The target is a DUF306 domain-containing protein. Its binding site consists of neighbouring β-strands and the loops around them, with several arginines on the strands and a lysine on a nearby helix.

Target sequence: MKKIVALVALSMLMAGCVSNGKVSVNRDQLQHHRFVLESVNGKPVAAGKNAPELSFGEKMTVSGRMCNRFSGQGKLSDGELKVKDMAMTRMMCADPQLNELDHTISAMLKQGAQVDLTANQLTLATAEQTLMFRLADLVH

The starting design is an 81-residue minibinder: SKLIYEKLFEDNFEDNGISAIITGYKVREEDAPEDDYDIALDLEVRDKDGNIIEPLQIYEDEELYLKLFDRGVEVYHEVMQ

Computed backbone of the complex, before any changes:
């Protein structure tokens, strides 16, 4: 499956996430928060008006937008975020990186990504990819 | 593997003069179990004058884009219930 559909939403307190003995991230830390993508595999992504984003909502709905908007039902278990019932729009953006990121984020969330949250930074990681996001604001 | 598309719905949406056709598809690999699928949402959007609003314009209009996407997800959930 090469082209993929996904999405989400948030809530939680990001402050106080000190790596003190590998405590798994819980729902309250993610729900109602919006995160903006800062890097892909250690390479910075240009900041801009329409920066790729990820949000966590009520009942761990996971939503976002790289090029296409996506949404799905998230489940957070032992620091792993997995999304099912994923829906995504089918548009092509002019920036090929955004089109590739649609594939990347959808594959990661369908497979299951490890989640780490420290201060204002959210990391999603699989064996193949690491995405780092910055906390932008609170959302419903 | 070959992808199979199954049309689930076609919804006509209007908001503040903007009209859209939102089409949802179930997408799965030919060899995958029937419950292993993704949902694709296609948007065809027109302004008050009937002119196509191009994907780039939708992408840059975050409020409109979110409204269209949310409507598509809403209809998808209704159909699947």
């Amino acid at each position: 499956m090469k082209k993929i559909v996904a999405l989400v939403a948030l809530s939680m307190l990001m402050a106080g996430c000190v790596s003190n003995g590998k405590v798994s991230v819980n729902r309250d830390q993610l729900q109602h928060h919006r995160f903006v993508l800062e890097s892909v595999n250690g390479k910075p992504v240009a900041a801009g008006k329409n920066a790729p984003e990820l949000s966590f909502g009520e009942k761990m709905t996971v939503s976002g937008r790289m090029c296409n908007r996506f949404s799905g039902q998230g489940k957070l278990s032992d620091g792993e975020l997995k999304v099912k019932d994923m829906a995504m729009t089918r548009m092509m953006c002019a920036d090929p990186q955004l089109n590739e990121l649609d594939h990347t984020i959808s594959a990661m969330l369908k497979q299951g990504a490890q989640v780490d949250l420290t201060a204002n930074q959210l990391t999603l990681a699989t064996a193949e990819q690491t995405l780092m996001f910055r906390l932008a604001d609170l959302v419903h | 593997s070959k992808l199979i598309y199954e049309k689930l719905f076609e919804d006509n949406f209007e908001d503040n003069g903007i009209s859209a056709i939102i089409t949802g598809y179930k997408v799965r690999e030919e060899d995958a179990p029937e419950d292993d699928y993704d949902i694709a949402l296609d948007l065809e959007v027109r302004d008050k004058d009937g002119n196509i609003i191009e994907p780039l314009q939708i992408y840059e209009d975050e409020e409109l884009y979110l409204k269209l996407f949310d409507r598509g997800v809403e209809v998808y959930h209704e159909v699947m219930q």

Every structure and every effect on binding here is computed from a model's assessment of the interface, and none is measured.

In the starting complex, the binder's third strand pairs with the target, with Ile39 and Leu41 making backbone hydrogen bonds along target Met86, Met88 and Arg90. Binder Asp36 and Asp38 form salt bridges to target Lys110, and binder Asp42 to target Arg90. The binder's first helix lies near target Met91 and Cys93, and its second crosses the region of target Arg69 and Thr89. Each variant makes one substitution in the running best, initially the starting design, and is compared with it.

F69L is a poorer predicted binder. Phe69, on the binder's second helix, rests against target Arg69, Phe70, Ser71 and Thr89. Leucine keeps most of this patch but no longer reaches Thr89, and several polar contacts nearby rearrange. A flat ring probably covers these adjacent strands better than a branched aliphatic group.

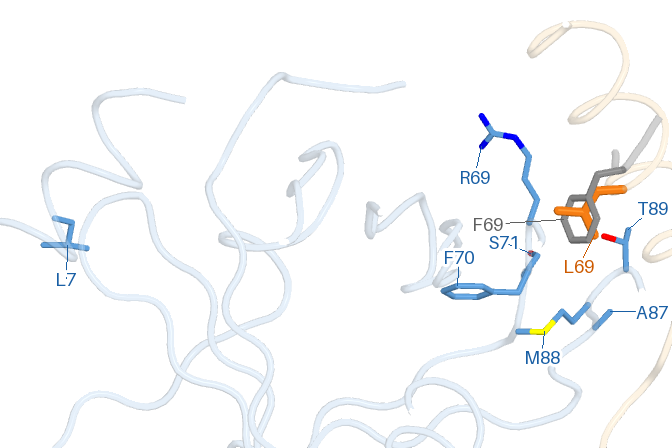
F69L, with the old side chain in gray, the new one in orange, and target residues including Arg69, Phe70, Ser71 and Thr89 in blue. Only one of the repeated predictions is pictured each time, with dashes for its possible hydrogen bonds; the text counts only contacts that most of the models share.

I39W is predicted to be severely damaging. Besides pairing through its backbone, binder Ile39 lays its side chain against target Met86 and Ala87. With tryptophan, the model cannot place the binder reliably. A likely explanation is that the indole is too bulky to let the strands approach each other.

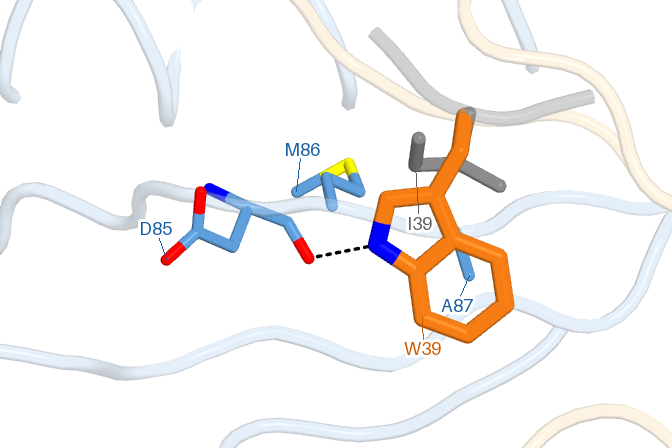
I39W beside target Asp85, Met86 and Ala87.

D38K is expected to hurt. Asp38, on the binder's pairing strand, has a salt bridge to target Lys110, which the new lysine trades for a hydrogen bond to target Ser106. That seems a poor exchange, particularly as it brings like charges into the same neighbourhood.

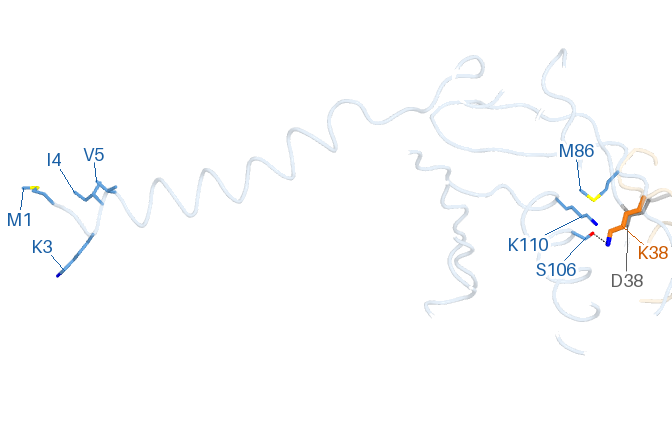
D38K with nearby target residues, including Met86, Ser106 and Lys110.

L41R is far less likely to bind, by the model. Binder Leu41 sits within the strand pairing, its backbone bonded to target Met88 and Arg90 and its side chain against Thr89. The arginine variant has no dependable docked structure. Presumably a long, charged side chain is hard to accommodate here, on a surface already rich in arginine.

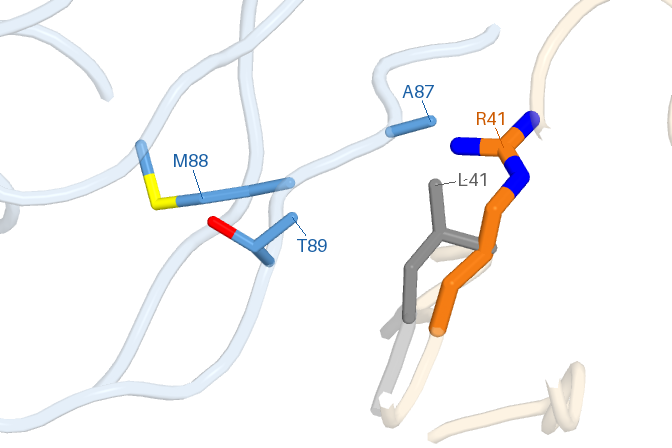
L41R, laid onto the earlier design's pose, with target Ala87, Met88 and Thr89.

Y65W is greatly inferior by the score. Tyr65, on the binder's second helix, hydrogen-bonds to target Thr89 and to the backbone of Cys67 and Arg69, while also touching Asn68 and Met91. Tryptophan leaves the binder's placement uncertain. Its wider ring system may not fit this recess or offer a polar group in a useful position.

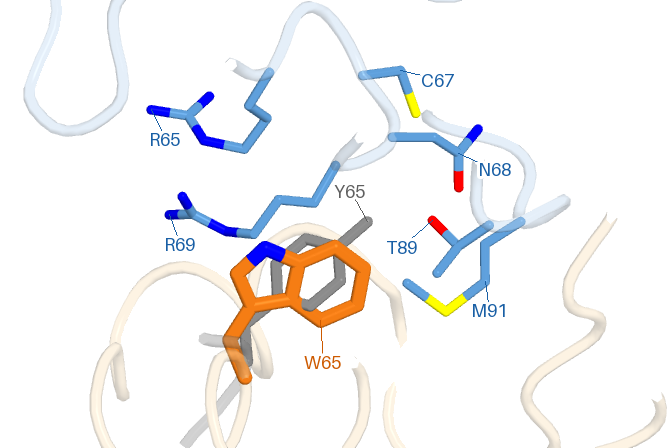
Y65W among target Cys67, Asn68, Arg69, Thr89 and Met91.

F69V is predicted to be damaging. Of the patch under the binder's phenylalanine, valine reaches only target Arg69, and binder Leu41 also loses its backbone bond to target Arg90. As with leucine, the smaller side chain appears to leave too much surface uncovered.

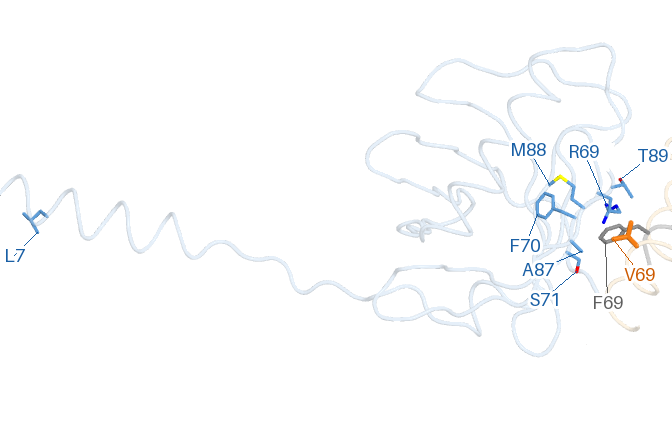
F69V facing target Arg69, Phe70, Ser71 and Thr89.

E62D is predicted to be advantageous and becomes the running best. Glu62, on the binder's second helix, forms a salt bridge with target Arg65, whereas aspartate engages both Arg65 and Arg69. The charge is unchanged, so the benefit probably comes from geometry: a side chain one methylene shorter holds the carboxylate where the arginines can share it.

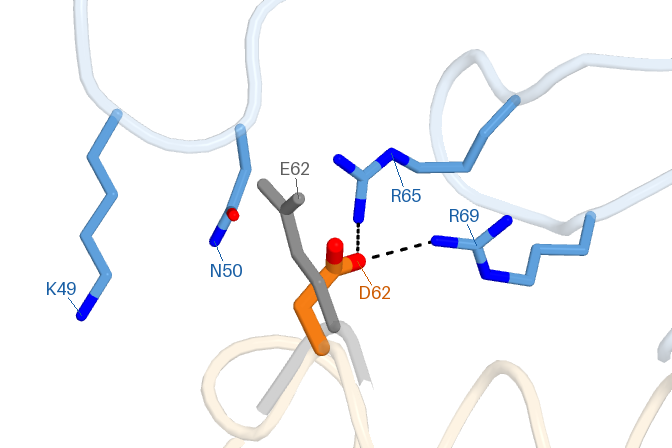
E62D with target Lys49, Asn50, Arg65 and Arg69.

L41I, made on the E62D design, is predicted to be tolerated, with no clear gain, so leucine stays. Isoleucine preserves the backbone bonds to target Met88 and Arg90 and the contact with Thr89, while some nonpolar contacts elsewhere come and go. β-Branched residues generally suit strands, which fits an even trade.

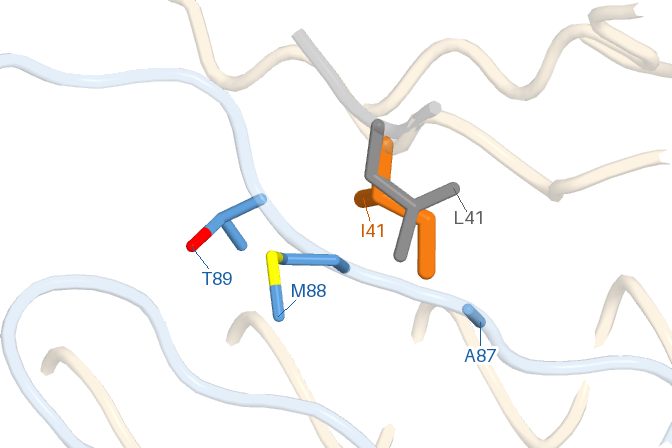
L41I next to target Ala87, Met88 and Thr89.

Y25F is about level by the score and is not kept. Tyr25, on the binder's second strand, only grazes target Arg90, and phenylalanine does the same. A few contacts made by the binder's helices drop out without evident cost. The hydroxyl seems to matter little at this peripheral position.

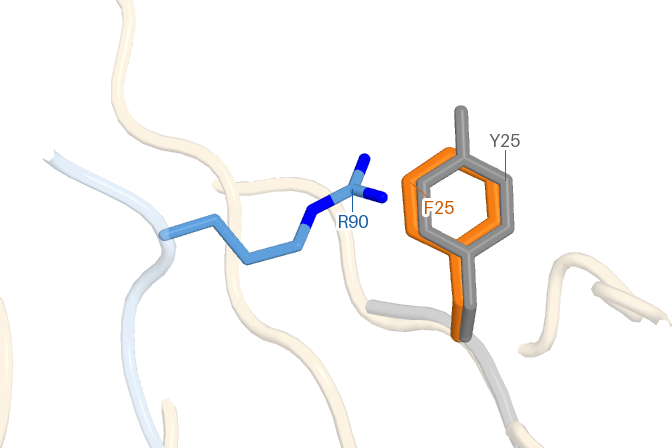
Y25F near target Arg90.

L41Y is a much poorer predicted binder. Where binder Leu41 supports the strand pairing and touches target Thr89, tyrosine yields no trustworthy complex. Either the larger ring or its polar hydroxyl could be responsible, and this variant alone cannot separate them.

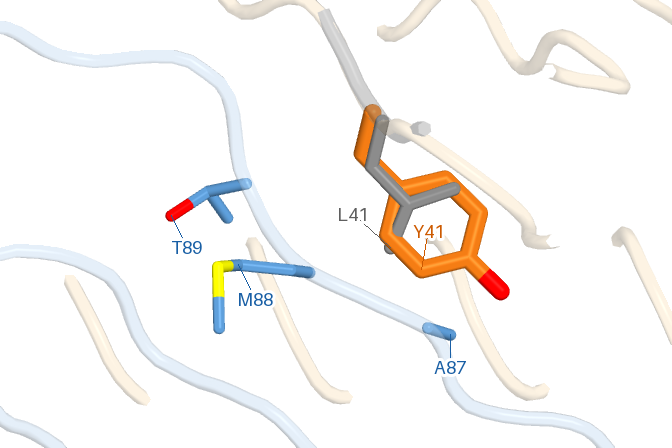
L41Y with target Ala87, Met88 and Thr89.

Y65H is superior by the score, making E62D+Y65H the running best. The binder's histidine keeps the hydrogen bond to target Thr89 and sits against Asn68 and Arg69, although tyrosine's other hydrogen bonds and its contact with target Met91 are absent. Elsewhere, binder Tyr59 picks up target Leu98 and binder Phe69 picks up target Ala87. The smaller polar ring may let the helices settle more comfortably, but the contacts do not fully explain the gain.

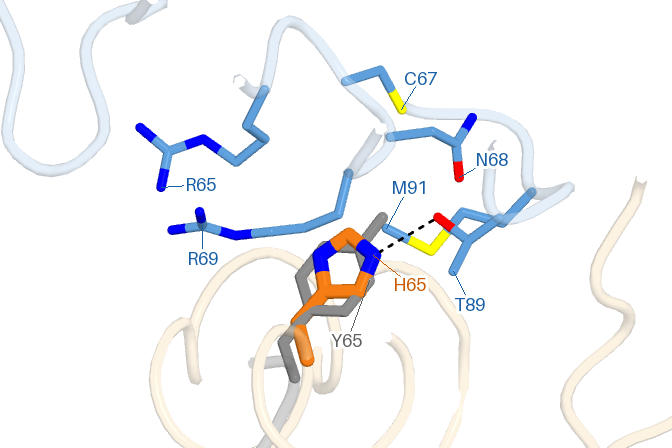
Y65H surrounded by target Cys67, Asn68, Arg69, Thr89 and Met91.

L41F is expected to make little difference, and leucine is again retained. Phenylalanine maintains the strand pairing and the contact with target Thr89, and adds target Ala87. Since an aromatic ring can fit, tyrosine's hydroxyl becomes the likelier problem in L41Y, with the caveat that the two variants also differ at binder position 65.

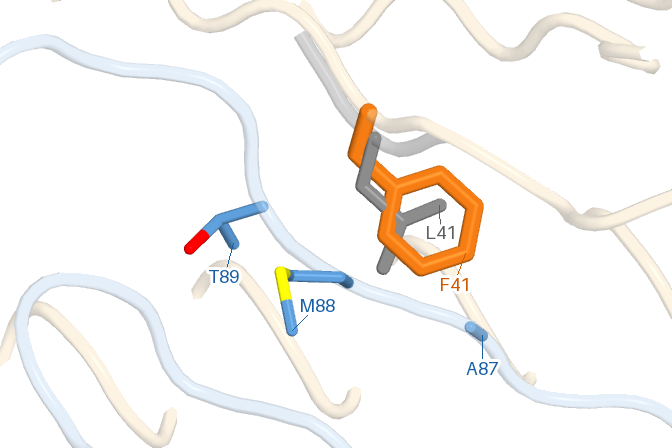
L41F alongside target Ala87, Met88 and Thr89.

D62L is less likely to bind, by the model. Leucine touches target Asn50 and Arg65 but cannot replace the aspartate's salt bridges to Arg65 and Arg69. Binder His65 also loses its packing against target Thr89. This position appears to need negative charge more than nonpolar contact.

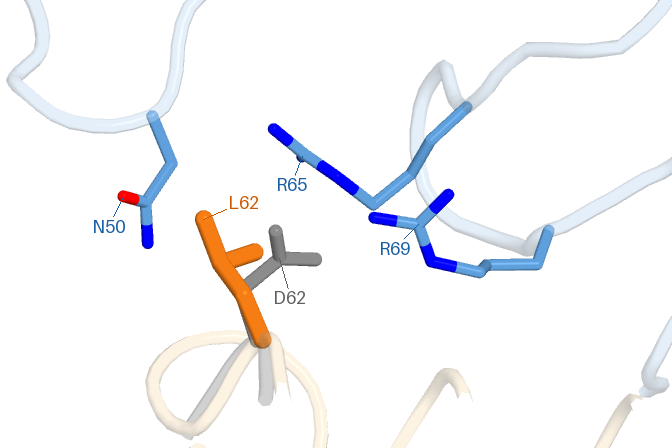
D62L with target Asn50, Arg65 and Arg69.

H65M is expected to hurt badly. Methionine still lies against target Asn68 and Arg69 and also reaches Arg65 and Met91, but it loses both the hydrogen bond and the packing with Thr89. Filling the space is apparently insufficient. Together with the tyrosine and tryptophan results, this suggests that binder position 65 needs a modestly sized ring able to hydrogen-bond to that threonine.

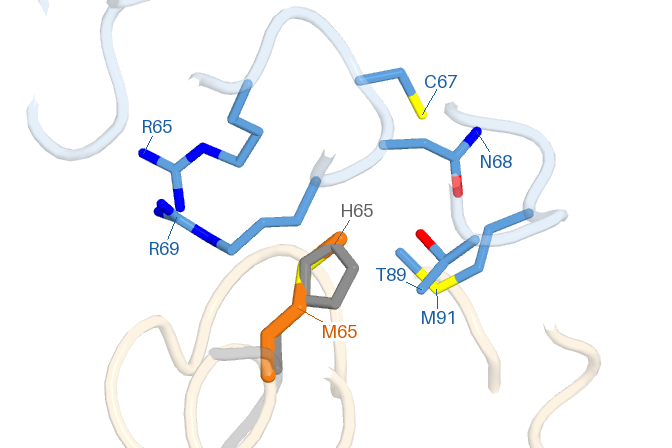
H65M among target Arg65, Asn68, Arg69, Thr89 and Met91.

I58Y is inferior by the score. Ile58, on the binder's first helix, leans on target Met91, and so does tyrosine, while binder His65 loses its packing against target Thr89. The larger residue may nudge the helices out of position, though the contacts offer little explanation.

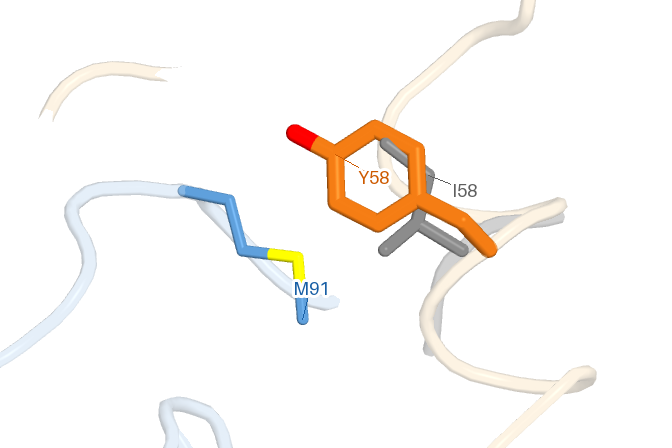
I58Y beside target Met91.

E30D is predicted to be neutral and is not carried forward. This binder loop position makes no consistent contact with the target as either glutamate or aspartate. The same shortening that helps at position 62 presumably does nothing here because there is no partner to line up with.

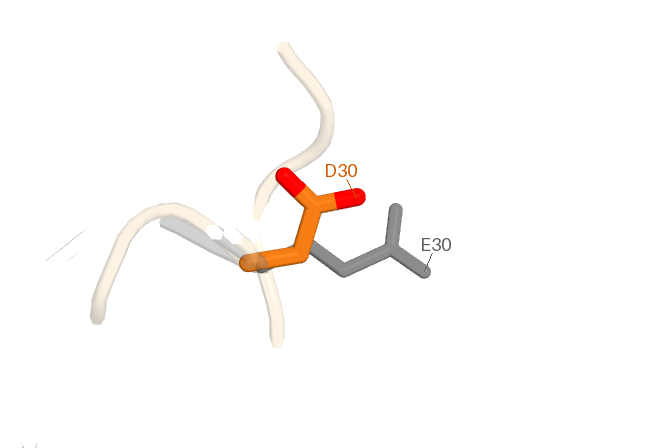
E30D, with no target residue close enough to be drawn.

F69E is predicted to be highly damaging. In the running best, binder Phe69 spans target Arg69, Phe70, Ser71, Ala87 and Thr89, and with glutamate the model finds no convincing arrangement. An acid might look attractive next to an arginine, but it probably sacrifices the ring's broad packing and is costly to remove from water.

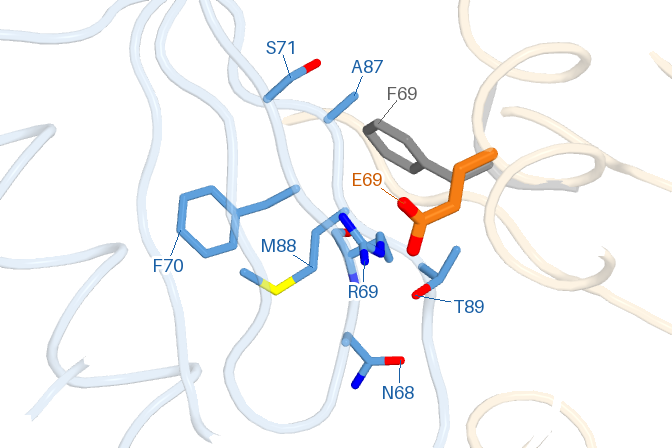
F69E, laid onto the earlier design's pose, with target Arg69, Phe70, Ser71, Ala87 and Thr89.

F69T is much less likely to bind, by the model. Threonine in place of the same binder ring also leaves the docking unresolved. It is close to valine in size and shape, yet the valine variant keeps a defined interface. Although the backgrounds differ, the pattern suggests that losing area at this position hurts and adding polarity hurts further.

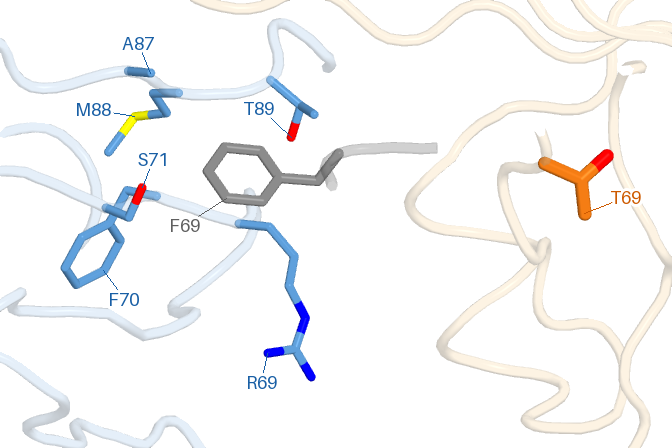
F69T, superposed on the earlier design's pose, with target Arg69, Phe70, Ser71, Ala87 and Thr89.

Y59L is a better predicted binder and is kept. Tyr59, on the binder's first helix, hydrogen-bonds to target Asn50 and touches Cys67, Cys93 and Leu98. Leucine gives up Asn50 and Leu98, stays against the cysteines and adds target Met91, while the backbone of binder Glu60 now bonds to Asn50. A compact aliphatic side chain plausibly suits this sulfur-rich, nonpolar patch, with its neighbour taking over the polar role.

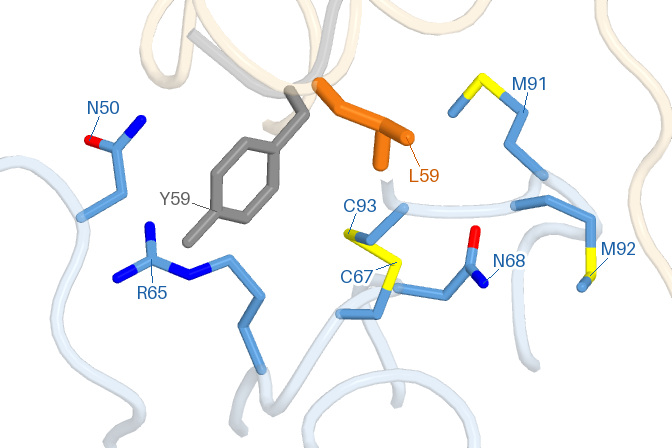
Y59L with target Asn50, Cys67, Met91 and Cys93.

The best design overall is E62D+Y65H+Y59L, a far better predicted binder than the start, with a confidently modelled interface. In this complex, binder His65 keeps its hydrogen bond to target Thr89, and also touches Met91 and bonds to the backbone of Arg69.

Final sequence: SKLIYEKLFEDNFEDNGISAIITGYKVREEDAPEDDYDIALDLEVRDKDGNIIEPLQILEDDELHLKLFDRGVEVYHEVMQ

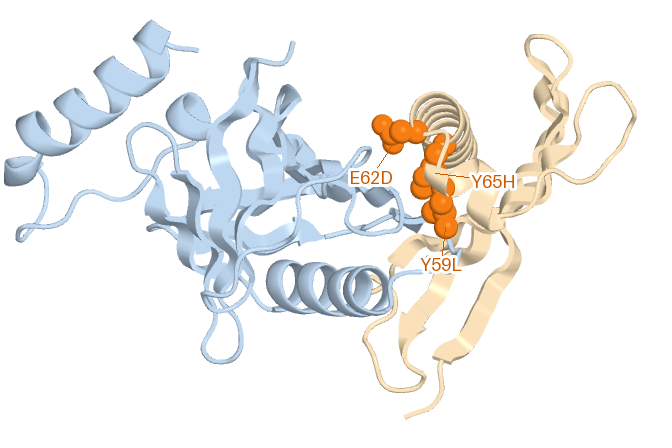
The whole final complex, with the target in pale blue, the binder in pale orange, and the side chains of E62D+Y65H+Y59L as orange spheres.

For this target, the predictions favor a binder strand that pairs with target Met86 through Arg90 and carries nonpolar side chains of suitable size: isoleucine at binder position 39, and leucine, isoleucine or phenylalanine at 41. On the binder's helices, they favor phenylalanine at 69 to span the target strands, histidine at 65 to hydrogen-bond to target Thr89, and aliphatic residues at 58 and 59 against target Met91 and the nearby cysteines. Acids are preferred opposite the target's basic residues, especially binder Asp62 between target Arg65 and Arg69, and binder Asp38 by target Lys110.

The substitutions to avoid most, by the model, are tryptophan at binder position 39 or 65, arginine or tyrosine at 41, methionine at 65, and glutamate or threonine at 69. Smaller aliphatic residues at 69, tyrosine at 58, lysine at 38 and leucine at 62 carry lesser but clear predicted costs, while conservative changes at the outlying positions 25 and 30 are expected to matter little.